Binder variants against a Bacteroidales polymerase nucleotidyl transferase domain-containing protein

The target is a polymerase nucleotidyl transferase domain-containing protein from Bacteroidales.

Target sequence: MRLTRKQTICDIPILKIRDYFDHIRPALISPEMISEQFDLNKEKTKELIDVLLSEGYIEAAKKKGKYQLTIKGQALCVARYTNPLNKEKADKLFKEFMERVEEINSNEFYLYRVSKIVLFGSYIDPEKTDYSDIDIAFELSRKAKSHEEFMEMDEQRIKEAELAGKSFPSFFDQIGYTERVVLLKMKNKCRYISLHRMYDGILNITKTKQVYP

Starting minibinder: GLSNAEAWERFKEHMREVLRDLLREKNAVAKRELVAAMREKFPQYPAADINSWINHMGFDGPEPIDLNELLSLI

Folding the sequences together gives this model.
């Protein structure tokens, strides 16, 4: 779960709700506690509680008139936030991302090619003026012409990494290495980049825009 | 425990078993369905590891996985 500073519930910043829930857990929550914490009258307190219930952040506790956090409410407590990106900054980050894609595709060190890039989410919505992240779906394909050639090159890269001091605790860490190198290059530790595989179910229920090739 | 080479061969044996079971009813499955079938029979393998292996075998796209094709590679 990722939050922005502009998200609200009943005009209360969701980050303030997060911080409050994190502070008071595992204690039960009462309407009086909510009213006092957010300086709300009785009607606004009920409205906030109703929305928190309907969105699944809290649920009725065994004690009458008390509430407890759901699994979703617990997830809210540890949710990270990012400052919103304006369009100029988002465009710069995406341009830099595509430069990394071109480096991956042209450099024979990387055993996978990025074969497709699709954008979705707020970044492609013309009515949005800021964004919490850039949602990017990608497809990789192996560069080698055959499975046998790929496996030989993959084994060589793994051996080179081991000679350079890399340790692979399991065979899954080993076989995933050359793909993981590409994913880390794409991500570049940029917290605004949200990477998705093309088989991600969200792509079936949202507007998309293919931007590569 | 097993060496990485031995673990690799054991994983392939387990995957062949799951692929043959699935082939009794269908020729292709979504990646998530193959992962689920593998997890059901061999719960010792984390889903992320099975996904990574499938991608490593060349099946990273959204297309259903051709079970005979995958079986022929192992």
């Amino acid at each position: 779960m990722r939050l922005t500073r502009k998200q609200t519930i009943c005009d209360i910043p969701i980050l303030k709700i997060r911080d409050y829930f994190d502070h008071i857990r595992p204690a039960l929550i009462s309407p009086e506690m909510i009213s006092e914490q957010f300086d709300l009258n009785k009607e606004k307190t009920k409205e906030l509680i109703d929305v928190l219930l309907s969105e699944g952040y809290i649920e009725a506790a065994k004690k009458k008139g008390k509430y407890q956090l759901t699994i979703k409410g617990q997830a809210l407590c540890v949710a990270r936030y990012t400052n919103p990106l304006n369009k100029e900054k988002a465009d710069k980050l995406f341009k830099e991302f595509m430069e990394r894609v071109e480096e991956i595709n042209s450099n024979e060190f990387y055993l996978y090619r990025v074969s497709k890039i699709v954008l979705f989410g707020s970044y492609i919505d013309p009515e949005k003026t800021d964004y919490s992240d850039i949602d990017i779906a990608f497809e990789l394909s192996r560069k080698a012409k055959s499975h046998e050639e790929f496996m030989e090159m993959d084994e060589q890269r793994i051996k080179e990494a081991e000679l350079a001091g890399k340790s692979f605790p399991s065979f899954f860490d080993q076989i995933g290495y050359t793909e993981r190198v590409v994913l880390l290059k794409m991500k570049n530790k940029c917290r605004y980049i949200s990477l998705h595989r093309m088989y991600d179910g969200i792509l079936n229920i949202t507007k998309t825009k293919q931007v590569y090739p | 425990g097993l060496s990485n080479a031995e673990a690799w061969e054991r994983f392939k044996e387990h995957m062949r078993e799951v692929l043959r079971d699935l082939l009794r009813e269908k020729n292709a499955v979504a990646k998530r369905e193959l992962v689920a079938a593998m997890r059901e029979k061999f719960p010792q393998y984390p889903a992320a590891d099975i996904n990574s292996w499938i991608n490593h075998m060349g099946f990273d796209g959204p297309e259903p996985i051709d079970l005979n094709e995958l079986l022929s590679l192992i």

Every structure and binding outcome here is a computed prediction, and nothing has been measured.

1. Problem: Is the W8I/M57N variant predicted to bind better than the starting design? Solution: No, it is predicted to be worse, so the start remains the current lead. W8, in binder helix 1, rests against target M151, F171 and I175, while M57, in helix 3, meets target H147. The variant cannot be placed reliably. Lost hydrophobic contact is a plausible cause, but neither mutation can be blamed alone.

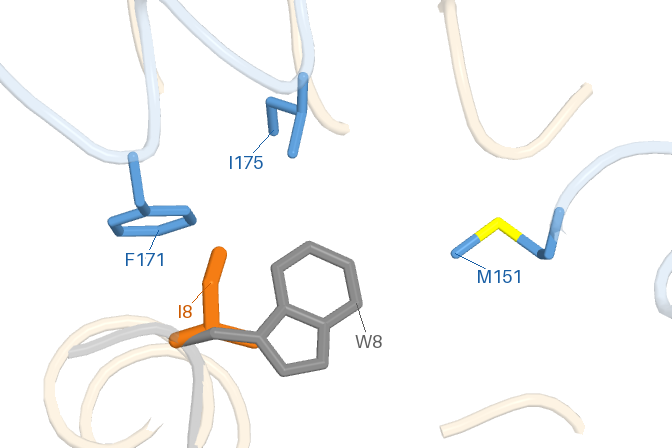
W8I laid onto the earlier design's pose, with the old side chain gray, the new one orange and target M151, F171 and I175 blue. Dashes in these pictures mark polar contacts in a single prediction; the discussion ignores those that don't recur across predictions.

2. Problem: Would you keep the D60Q variant or drop it? Solution: Keep it as the current lead; predicted binding improves. Binder loop residue D60 hydrogen-bonds to the backbone of target L140 and forms a salt bridge with R197, but lies near the target's acidic E179. Q60 only grazes the target, while binder N4 gains a hydrogen bond to the backbone of target F168. Relief of charge repulsion may outweigh the lost bonds.

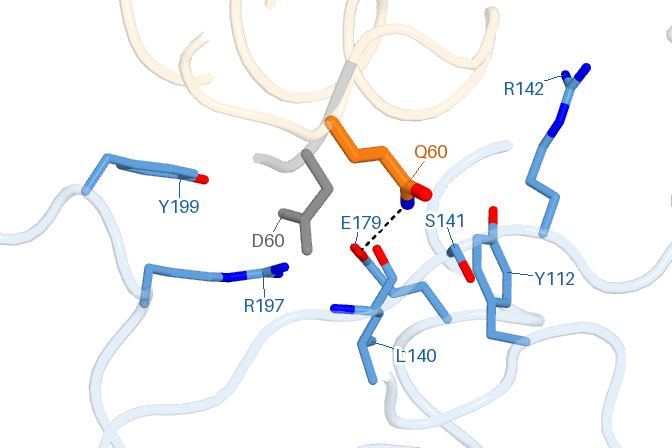
D60Q with target L140, R142, E179 and R197.

3. Problem: How would binding shift if the binder took on F11L? Solution: It is predicted to weaken greatly, so F11 stays. Both side chains reach from helix 1 to target F171 and F172, but with leucine the binder shifts, and its N4 loses hydrogen bonds to the target backbone at F168 and F171. The larger aromatic ring probably seats the binder against the two target rings.

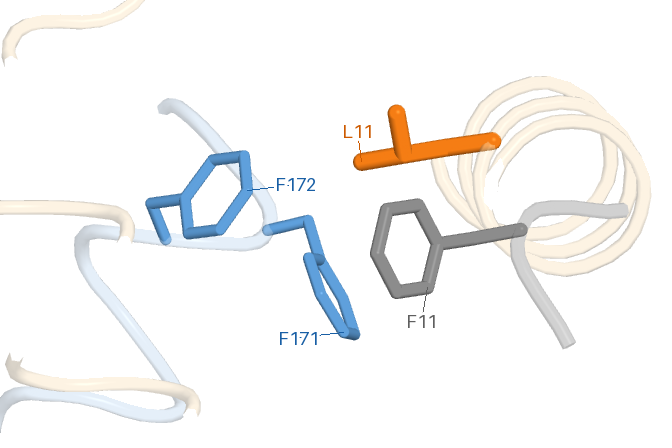
F11L with target F171 and F172.

4. Problem: A colleague thinks N4D/D49A binds more poorly than the current lead; does the prediction agree or disagree? Solution: It agrees, by a large margin, and both mutations are dropped. Binder N4, in helix 1, hydrogen-bonds to the backbone of target F168 and F171, and binder D49, in helix 3, lies against target F172. No dependable binding arrangement emerges for the variant. Aspartate lacks asparagine's side-chain hydrogen-bond donor, which may matter, although the two effects cannot be separated.

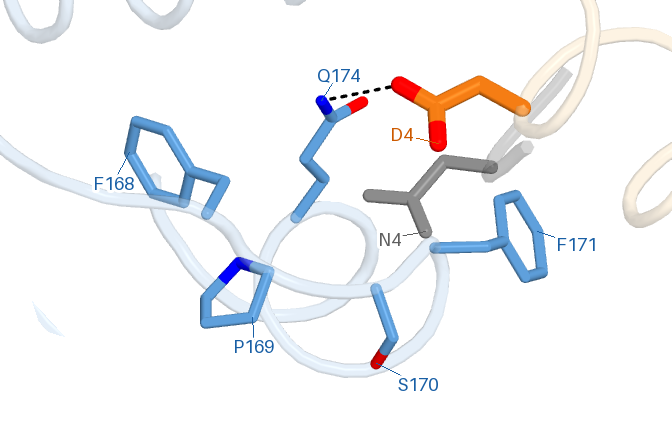
N4D with target F168, P169, S170 and F171.

5. Problem: Where does K31R/Q60N stand relative to the current lead? Solution: Far ahead in predicted binding, and both mutations carry forward. In binder helix 2, R31 settles against target Y199, which lysine only brushed. N60 fits against target L140 and S141 and hydrogen-bonds to the R142 backbone. Binder N4 and N55 gain hydrogen bonds to target S170 and E179 respectively, while binder W8 leaves target M151. Either mutation, or both, could account for the gain.

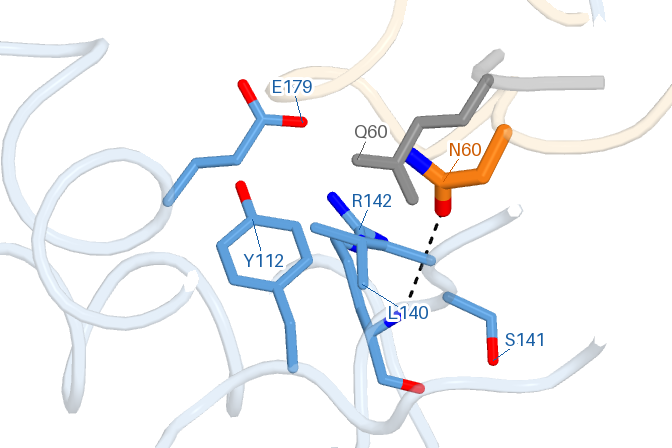
Q60N with target L140, S141, R142 and E179.

6. Problem: True or false: N60D would impair recognition of the target? Solution: True, recognition is predicted to suffer, so N60 stays. Aspartate still touches target L140, but hydrogen-bonds to the backbone of S141 instead of R142. The two side chains are nearly the same size, so, as in variant 2, negative charge seems the likely liability.

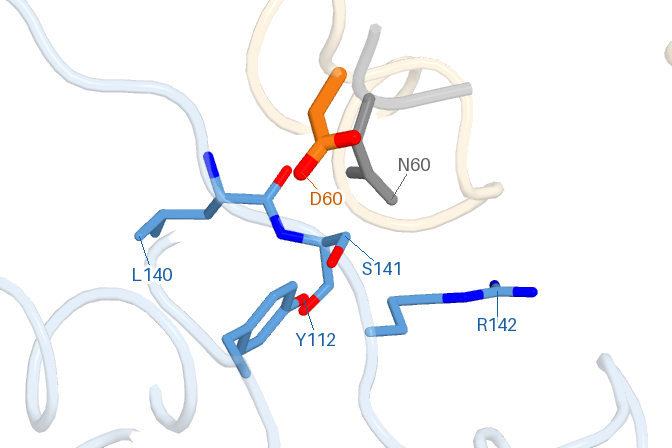
N60D with target Y112, L140, S141 and R142.

7. Problem: Is the N60Q variant predicted to be the better binder? Solution: No, it is predicted to be comparable, and N60 is retained. The longer amide keeps contact with target L140 and exchanges the R142 backbone bond for hydrogen bonds to E179 and R197. Either neutral amide appears to serve. This suggests that K31R matters in variant 5, since glutamine does as well as asparagine once R31 is present.

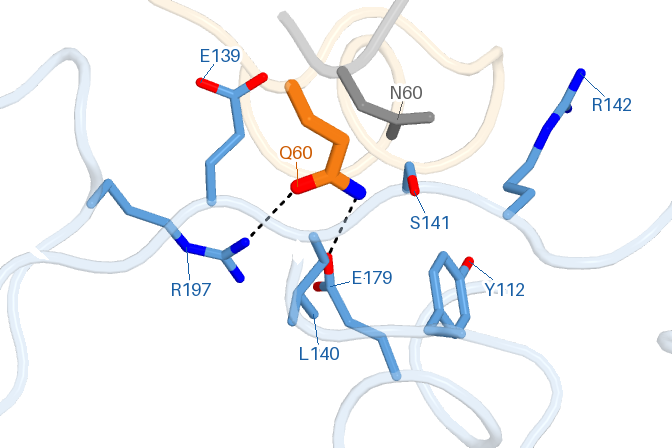
N60Q with target L140, R142, E179 and R197.

8. Problem: Would you keep the G61L/L73I variant or drop it? Solution: Drop it; modelled binding suffers. In the binder loop, L61 presses against target E139, which glycine hardly reached, and in helix 4, I73 preserves the contact with target H147. The backbone of binder M57 loses a hydrogen bond to target R142. The loop may need glycine's flexibility, but neither mutation is tested alone.

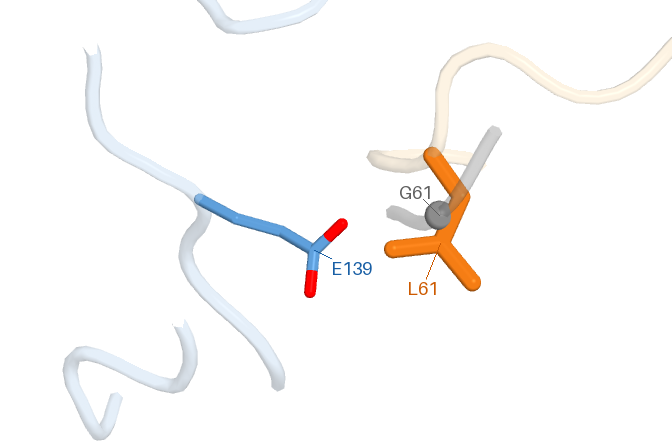
G61L with target E139.

9. Problem: How would binding shift if the binder took on W8I alone? Solution: It is expected to hold steady, and the current lead keeps W8. Isoleucine still meets target F171 but no longer I175, while binder H56 trades a hydrogen bond to the target's I175 backbone for one to D154. A large ring thus seems dispensable here. That casts suspicion on M57N in variant 1, though the surrounding design has since changed.

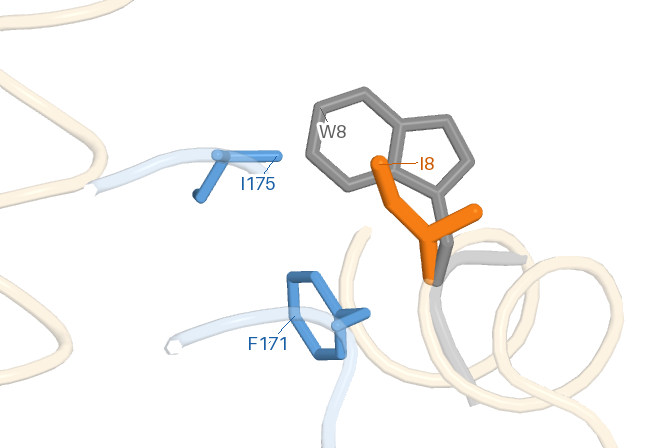
W8I with target F171 and I175.

10. Problem: Is a colleague's view that R31L binds more poorly than the current lead borne out or not? Solution: It is; predicted binding is weaker, so R31 stays. Leucine also lies against target Y199, but binder N4 loses its bond to target S170, and binder N60 its contact with target S141. Arginine's flat, positive tip may suit the tyrosine ring better than a short hydrocarbon does.

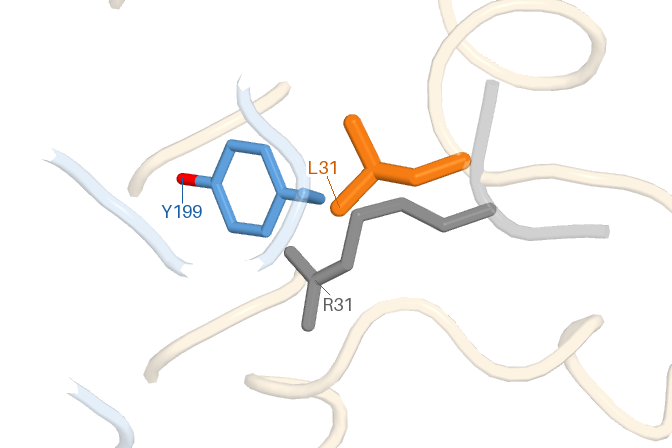
R31L with target Y199.

11. Problem: Where does H56R stand relative to the current lead? Solution: Level with it in predicted binding, so H56 remains. From binder helix 3, both residues touch target M151 and I175 and bond through their backbone to R142. Arginine adds a salt bridge with target D154 but gives up the F150 contact and the hydrogen bond to the I175 backbone. The gains and losses plausibly cancel.

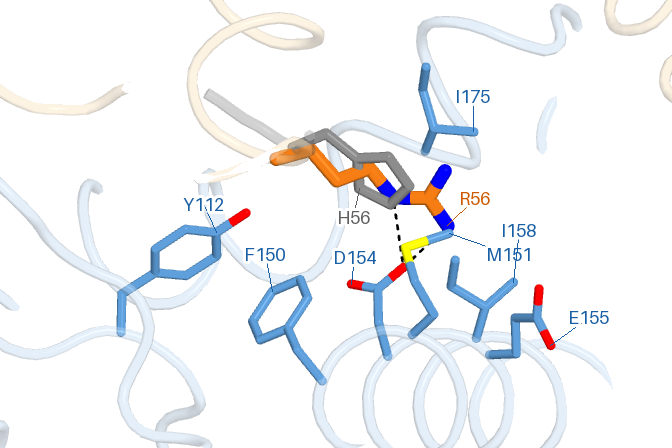
H56R with target F150, M151, D154 and I175.

12. Problem: True or false: W8Y/D49G would impair recognition of the target? Solution: False; recognition is predicted to improve, and this variant becomes the current lead. Y8 keeps contact with target F171 but not I175. G49 scarcely reaches target F172, which now meets binder loop residue P46. Removing a charge beside that hydrophobic ring may help, but the credit belongs to the pair of mutations.

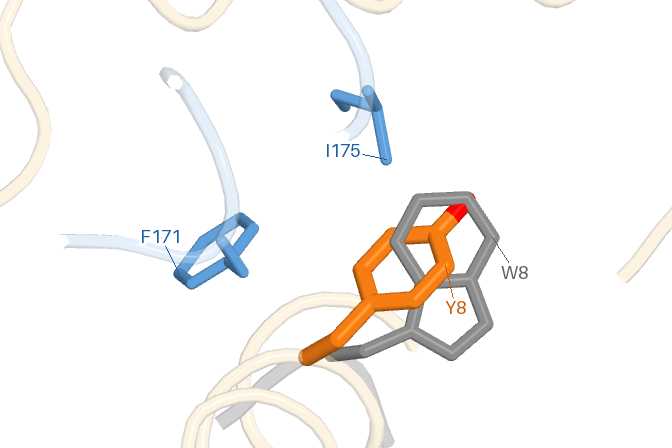
W8Y with target F171 and I175.

13. Problem: Is the N27D variant predicted to be the better binder? Solution: No, it is predicted to be comparable, and N27 stays. This binder loop position makes no lasting contact with the target as either residue, which probably explains why the added charge is tolerated.

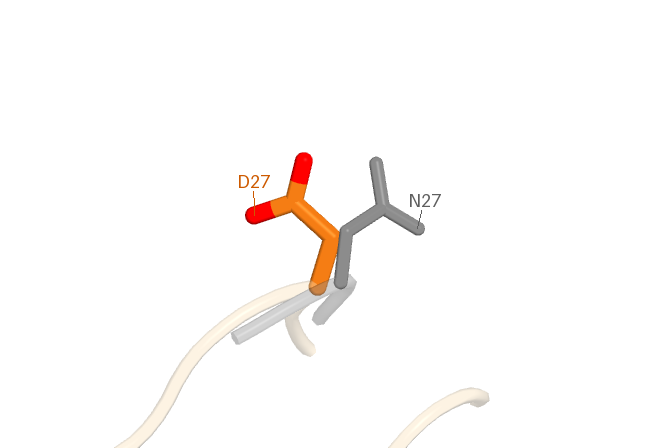
N27D, with no target residue close enough to be drawn.

14. Problem: Would you keep the N4Y variant or drop it? Solution: Drop it; computed binding suffers. The small amide of binder N4 hydrogen-bonds to the target backbone at F168, S170 and F171. Tyrosine lies along the target loop and bonds to F168 and P169, but loses the S170 bond and its hold on F171. Asparagine, able to donate and accept at short reach, appears to match this backbone better.

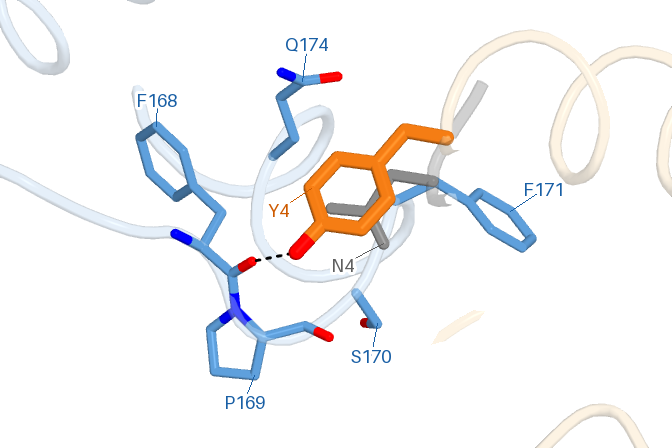
N4Y with target F168, P169, S170 and F171.

15. Problem: How would binding shift if the binder took on S52I? Solution: It is predicted to strengthen, and the mutation is kept. In binder helix 3, serine only skims target G176 and E179, whereas isoleucine nestles against I175. Binder H56 also regains target F150 and bonds to D154 in place of the I175 backbone. A branched hydrophobic side chain probably covers this nonpolar patch better.

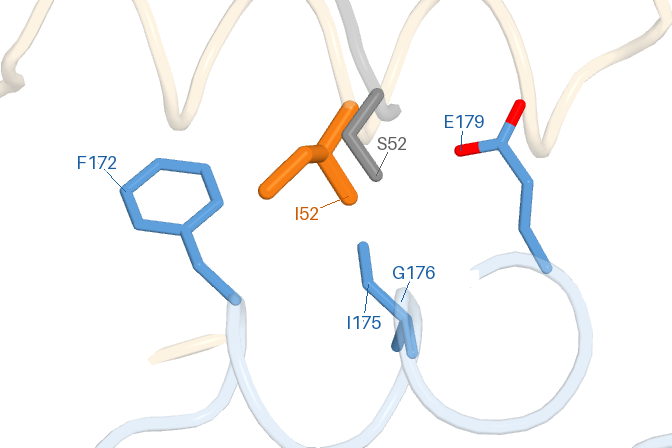
S52I with target F172, I175, G176 and E179.

The best design overall is variant 15, which carries W8Y, K31R, D49G, S52I and D60N. It has a confidently modelled interface and is predicted to bind far better than the start.

Final sequence: GLSNAEAYERFKEHMREVLRDLLREKNAVARRELVAAMREKFPQYPAAGINIWINHMGFNGPEPIDLNELLSLI

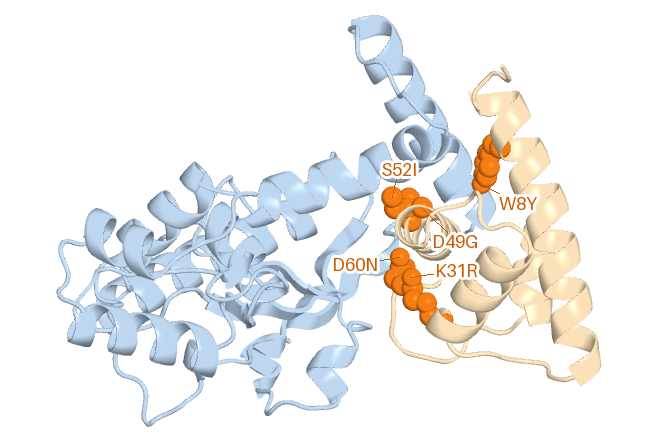
The final complex, with the target pale blue, the binder pale orange and the side chains that differ from the start as orange spheres.

The predictions favor a binder that covers the target's hydrophobic F171, F172 and I175. That means an aromatic ring at binder position 11 and a hydrophobic side chain at 52, supported by A7, Y45, P46 and W53. Binder position 8 accepts tryptophan or isoleucine, and tyrosine there is favored together with glycine at 49. Beside this patch, binder N4 supplies a compact amide for the target backbone.

Elsewhere, the predictions favor arginine at binder position 31 against target Y199, and a neutral amide at binder position 60 beside target L140. Histidine or arginine serves at binder position 56 near target M151 and D154, while binder M57 and L73 cover target H147. The mutations to avoid are aspartate at 60, leucine at 11 or 31, and tyrosine at 4. W8I/M57N, N4D/D49A and G61L/L73I are also disfavored, though only as pairs.